# Side-chain swaps in a minibinder against a DUF2642 domain-containing protein

Target sequence: MEHSKNKSNNRQDFDDKKSKKILELEKEVELGLWIQVMGQIIEIKGLSGLLHIEEDANSTGEQQILTGALIRTIGQILEAISVSSQIGETDIIKLLQEQKLAITGDLLVSIGSAYEVVGGIHVLQEEIVKTPRIVP

Starting binder sequence: MSELIRQILKILAEVAKGLFEIARANSGHMSEDYGDYVEEMFDALLKLIESDDPDENARLIRKIAELAPKAAKAL

The two are predicted to dock like this:
Amino acid sequence: MEHSKNKSNNRQDFDDKKSKKILELEKEVELGLWIQVMGQIIEIKGLSGLLHIEEDANSTGEQQILTGALIRTIGQILEAISVSSQIGETDIIKLLQEQKLAITGDLLVSIGSAYEVVGGIHVLQEEIVKTPRIVP
Amino acid sequence: MSELIRQILKILAEVAKGLFEIARANSGHMSEDYGDYVEEMFDALLKLIESDDPDENARLIRKIAELAPKAAKAL
């Protein structure tokens, strides 16, 4: 009987520690996503400043990079708010709705990143003829 | 920075802050300190968007960078 009791208590302690660790990791994901939102806004501010200084060299490629970064940032915001809303949520219907929002955010991130790639390729082609620029 | 892009960034940051505040109000997992630090980071970000002064920009970026580990500690 003592061995059975100890096994049951050990399983409960393990499940409790696992649940706390999961919550801690979810909160780390949440903070990381909000930091990414802020970092992407800072990135776009810097990039827009570069484009403003080089206004006579503004190219289709550089505008595509900027536009793609804006779209990616919208998607990142959706991911961040979705994760904030999922943590601790027990209503399966609401949880599924928030996960759909996260997937929508992921789609926008993917579309924005792909557009940045197109813009980056155009900048590389332009560098053969013009002053080199950073491609973030 | 073009004025159009500045306004877009301002809107994006204000929306992100507002959505964070909604999540904070409806969530039981955010400590008061955590929420305060993240909102303080958003406030610094909004000031950064409006600034063209390089010294102020560096100060605000540093402030955001210093607040991030405080928010992480408050998780």
């Amino acid at each position: 009987m003592e061995h059975s009791k100890n096994k049951s208590n050990n399983r409960q302690d393990f499940d409790d520690k696992k649940s706390k660790k999961i919550l801690e990791l979810e909160k780390e994901v949440e903070l990381g996503l909000w930091i990414q939102v802020m970092g992407q806004i800072i990135e776009i501010k810097g990039l827009s400043g570069l484009l403003h200084i080089e206004e006579d060299a503004n190219s289709t490629g550089e505008q595509q990079i900027l536009t793609g970064a804006l779209i990616r940032t919208i998607g990142q915001i959706l991911e961040a708010i979705s994760v904030s809303s999922q943590i601790g949520e027990t209503d399966i219907i609401k949880l599924l709705q928030e996960q759909k929002l996260a997937i929508t955010g992921d789609l926008l991130v993917s579309i924005g990143s792909a557009y940045e790639v197109v813009g980056g390729i155009h900048v590389l082609q332009e560098e053969i003829v013009k002053t080199p620029r950073i491609v973030p | 920075m073009s004025e159009l892009i500045r306004q877009i960034l301002k809107i994006l940051a204000e929306v992100a802050k507002g959505l964070f505040e909604i999540a904070r109000a409806n969530s039981g997992h955010m400590s008061e300190d955590y929420g305060d630090y993240v909102e303080e980071m958003f406030d610094a970000l909004l000031k950064l968007i409006e600034s063209d002064d390089p010294d102020e920009n560096a100060r605000l970026i540093r402030k955001i960078a210093e607040l991030a580990p405080k928010a992480a500690k408050a998780l």

The target is a DUF2642 domain-containing protein from Bacillaceae. Its site is mostly helical, with a hydrophobic surface that includes L31, W34, M38, I41, I77 and I81, alongside charged residues such as K27, E30 and K45. The binder has 75 residues in three helices.

All structures and binding outcomes here are computed predictions, not experimental measurements. Each mutant is made from, and compared with, the best design so far, called the template.

## A71→L

Binder A71, in helix 3, rests against target L31. With leucine in its place, predicted binding is much weaker. The mutant has no reliable placement on the target, which suggests that the space beside L31 is too tight for a branched side chain.

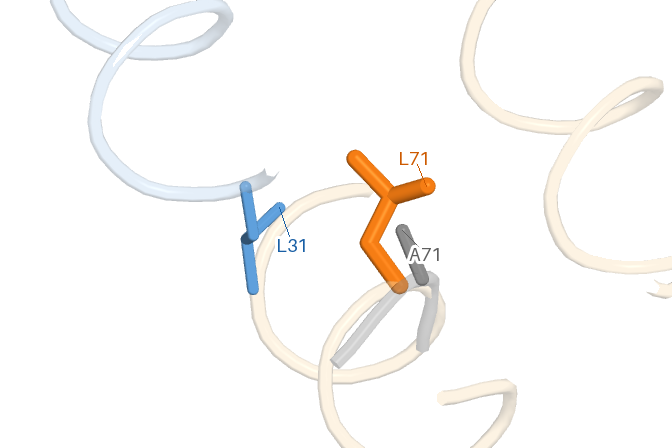
A71→L beside target L31, with the old side chain gray, the new one orange and target residues blue. In every panel, a dashed line is a polar contact in that particular model; the discussion ignores those that don't recur across predictions.

## A13→W

Tryptophan replaces binder A13, a helix 1 residue that only grazes target I41. The swap is computed to be unfavorable. W13 also just brushes I41, so the ring appears to add bulk without useful packing.

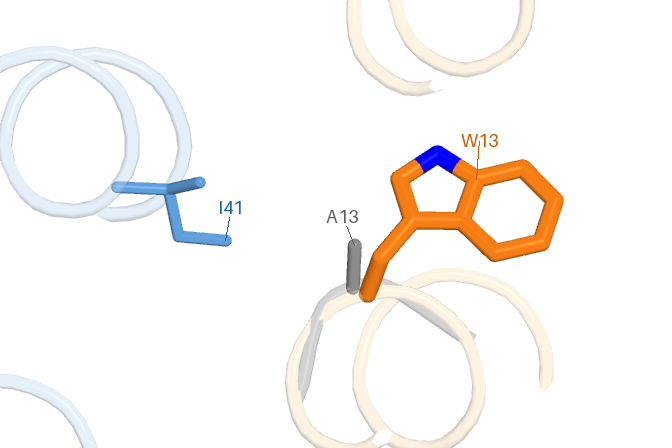
A13→W with target I41.

## L75→M

The binder's last residue, L75, lies against target K27, E28 and L31. When it becomes methionine, predicted affinity increases, and this mutant becomes the template. M75 keeps the same partners, while binder L9 gains target I41 and binder M1 loses target S48. Flexible, unbranched methionine may fit better where L31 meets the charged residues.

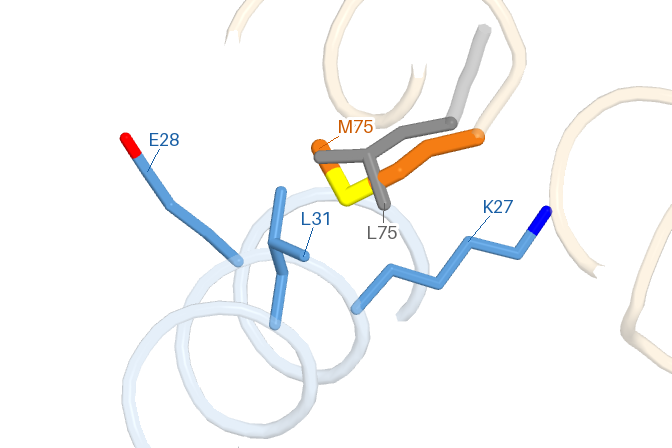
L75→M with target K27, E28 and L31.

## F42→I

Binder F42, in helix 2, sits against target W34 and M38. Isoleucine here is predicted to be strongly deleterious, and no dependable bound arrangement emerges. A shorter, β-branched residue probably cannot replace the broad aromatic surface offered to tryptophan and methionine.

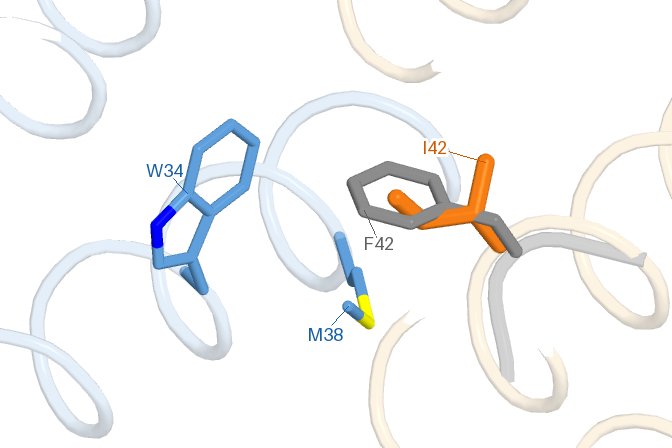
F42→I with target W34 and M38.

## I49→W

This mutant puts tryptophan at binder I49, which contacts target I41 from helix 2. The modelled interaction gets much weaker, leaving the binder's position uncertain. The large ring likely crowds the closely packed helices.

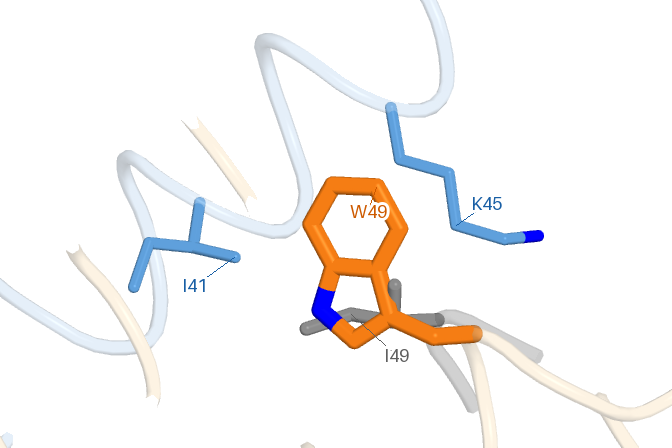
I49→W laid onto the template's pose, with target I41 and K45.

## H29→N

Binder loop residue H29 touches target K27, E30, S84 and I87, with a hydrogen bond to E30 and a backbone hydrogen bond to K27. Asparagine makes predicted affinity decrease sharply, and the complex cannot be modelled with confidence. Although it can form hydrogen bonds, asparagine may lack the reach and packing surface of the histidine ring.

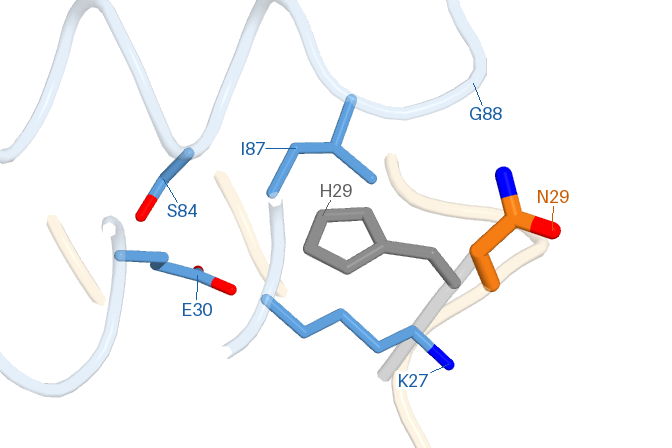
H29→N with target K27, E30, S84, I87 and G88.

## L9→E

In helix 1, binder L9 meets target I41, I44 and K45. The swap to glutamate is computed to be highly unfavorable, with no well-defined binding mode. Burying a charge against the isoleucines presumably costs more than a salt bridge to K45 could repay.

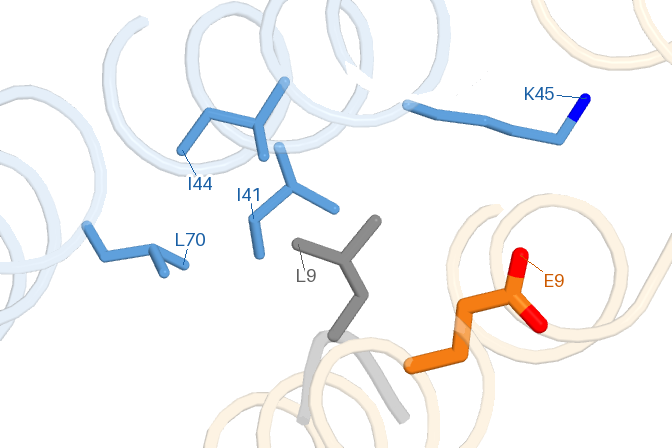
L9→E laid onto the template's pose, with target I41, I44, K45 and L70.

## A16→R

Arginine replaces binder A16, which faces target I77 from helix 1. Predicted binding is far weaker, and the mutant does not dock convincingly. A long, charged side chain probably cannot occupy a hydrophobic space suited to a methyl group.

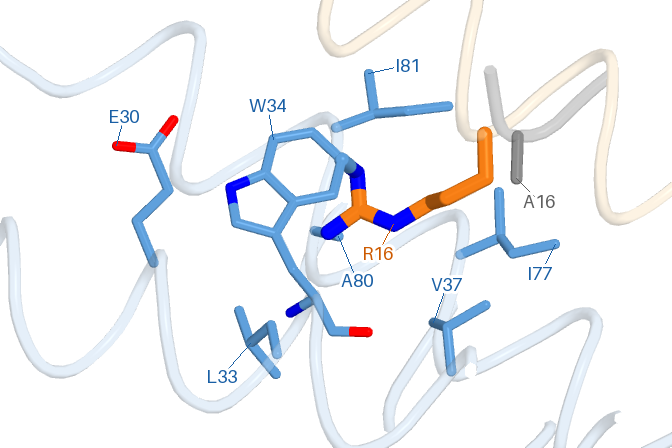
A16→R with target E30, L33, W34, V37, I77, A80 and I81.

## A13→W with M75 present

The tryptophan swap recurs on the template carrying M75, where binder A13 still skims target I41. It is predicted to be strongly deleterious. W13 makes only marginal contact with I41. Binder M1 regains target S48, but binder L9 and L12 lose target I41 and I77, respectively, suggesting that the ring disturbs the seating of helix 1.

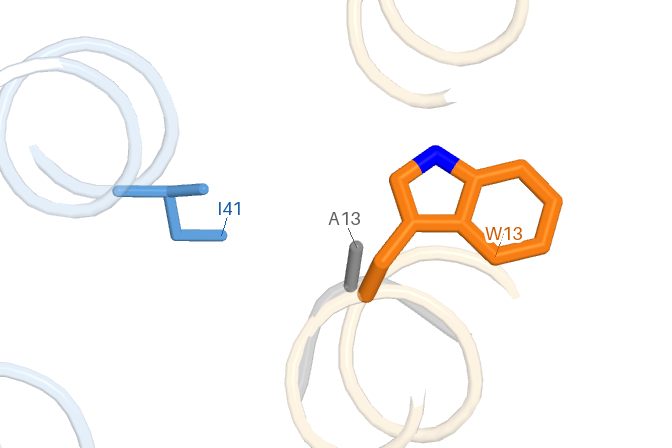
A13→W shown next to target I41.

## L4→R and I49→V

Binder L4, in helix 1, has no consistent target contact, while binder I49 leans on target I41. With arginine and valine at these positions, the modelled interaction gets stronger, and both swaps enter the template.

R4 finds no steady partner, V49 lightly touches target I41 and K45, and binder M1 recovers target S48. Arginine may suit an exposed position, and valine may ease crowding, consistent with the I49→W result. Neither swap is tested alone, so the gain cannot be assigned to either.

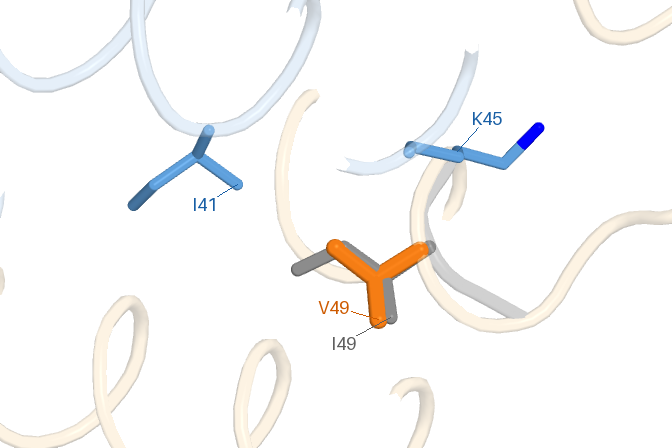
I49→V with target I41 and K45.

## R4→F and L60→N

Binder R4 becomes phenylalanine and L60, in helix 3, becomes asparagine; neither old residue steadily contacts the target. Predicted affinity decreases greatly. The new residues also stay off the interface. At target K45, binder L48 trades packing for a backbone hydrogen bond, and binder N57 adds a hydrogen bond. An exposed aromatic ring or a lost core leucine could destabilize the binder, but their effects cannot be separated.

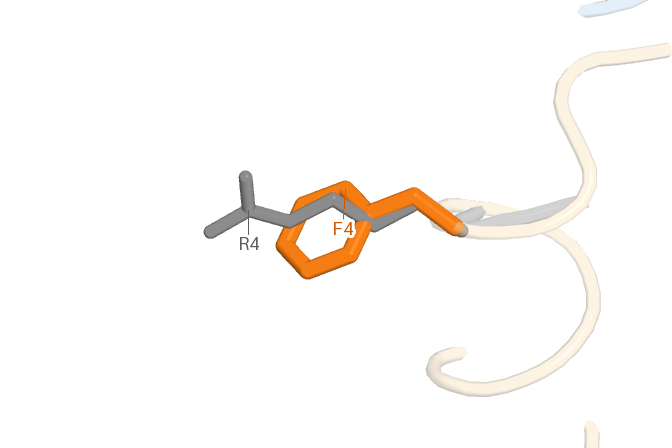
R4→F, with no target residue close enough to be drawn.

## L45→F

From helix 2, binder L45 nestles among target M38, I41 and I42. Phenylalanine is computed to be very unfavorable here, and yields no trustworthy complex. Since both residues are hydrophobic, the likely problem is the size and rigidity of the ring.

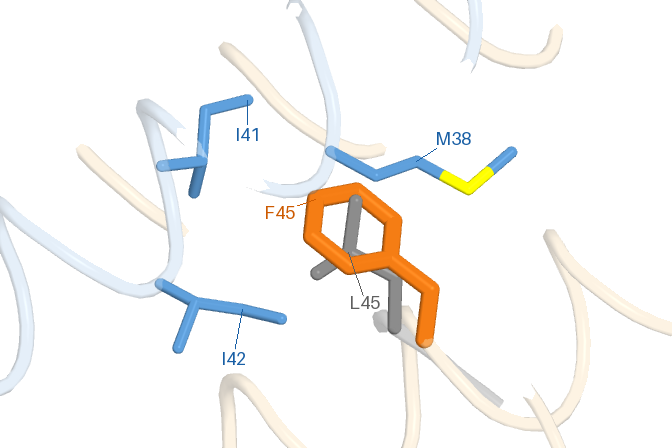
L45→F with target M38, I41 and I42.

## L19→M

Binder L19, in helix 1, contacts target I81. With methionine, predicted binding is weaker. M19 keeps I81 and also reaches target I77, while binder H29 picks up target S84. These added contacts do not explain the decline.

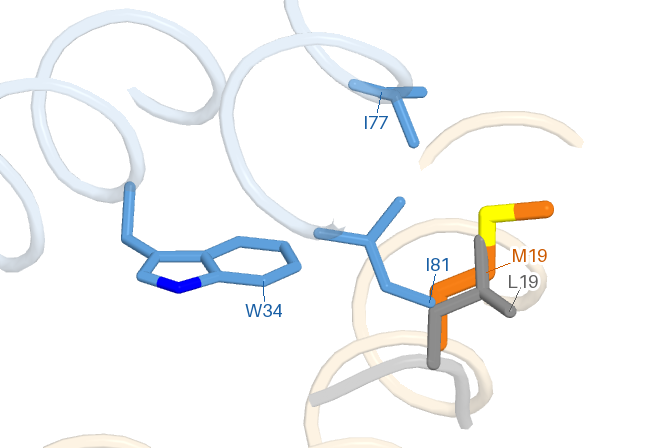
L19→M with target W34, I77 and I81.

## A71→K

Binder A71, still against target L31, now becomes lysine. The modelled interaction gets much weaker, although K71 retains that contact. Together with A71→L, this suggests a size limit that applies to charged and nonpolar residues alike.

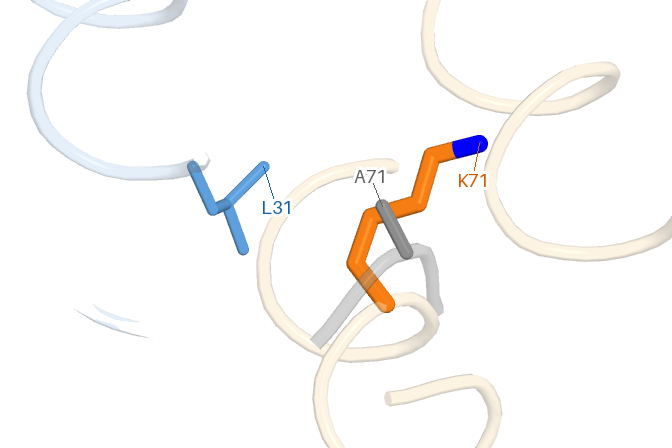
A71→K with target L31.

## P69→G

Binder P69 lies within helix 3 and has no regular partner on the target. Glycine is predicted to be beneficial and is carried into the template. G69 also stays clear of the target, but its neighbor A68 now meets target I35. Proline cannot donate a helical backbone hydrogen bond, so removing it may let the helix settle against the site.

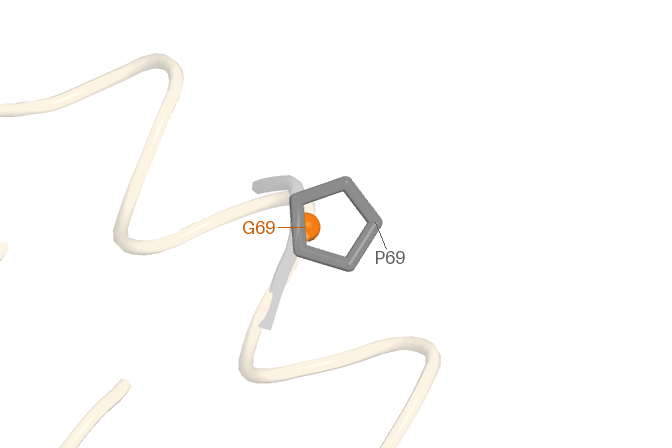
P69→G, with no target residue near enough to show.

## S2→Y and M41→K

Tyrosine replaces binder S2, which brushes target S48 and H52 from the N-terminal loop, and lysine replaces binder M41, which contacts target M38 from helix 2. Predicted binding is far weaker. Y2 sits more firmly on S48 and H52, and K41 keeps M38, but binder M1 loses target K45 and S48. Tyrosine may displace M1, or lysine's charge may suit M38 poorly; the pair leaves the cause open.

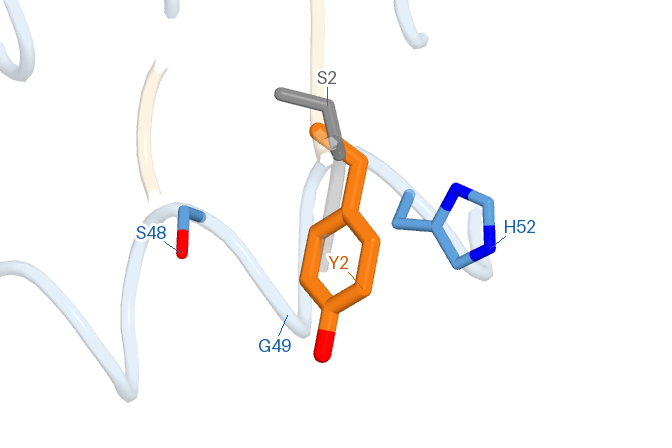
S2→Y with target S48, G49 and H52.

## The resulting design

The best design carries L4→R, I49→V, P69→G and L75→M. Its predicted binding is much stronger than that of the starting binder, and its interface is modelled with confidence.

Final binder sequence: MSERIRQILKILAEVAKGLFEIARANSGHMSEDYGDYVEEMFDALLKLVESDDPDENARLIRKIAELAGKAAKAM

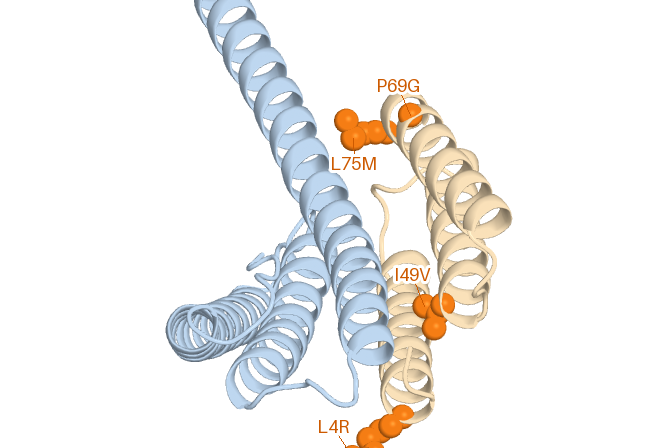
The final complex, with the target pale blue, the binder pale orange and side chains that differ from the start as orange spheres.

## What this target wants from a binder

The predictions favor a closely fitted hydrophobic face. On binder helix 1, they favor leucine at 9 against target I44 and K45, alanine at 16 against I77, and leucine at 19 against I81. On helix 2, they favor an aromatic ring at 42 against target W34 and M38, and leucine at 45 among M38, I41 and I42. Toward the edge of the site, they favor binder H29, hydrogen-bonded to target E30, and a flexible binder M75 beside target K27, E28 and L31. Within the binder, glycine is preferred to proline at 69, and R4 and V49 are favored as a pair.

The predictions argue against enlarging binder alanines 13, 16 and 71, placing large rings at 45 or 49, and bringing charge into the hydrophobic face at 9 or 16. Extra contacts alone do not ensure stronger predicted binding, and fitting the available space appears to matter more.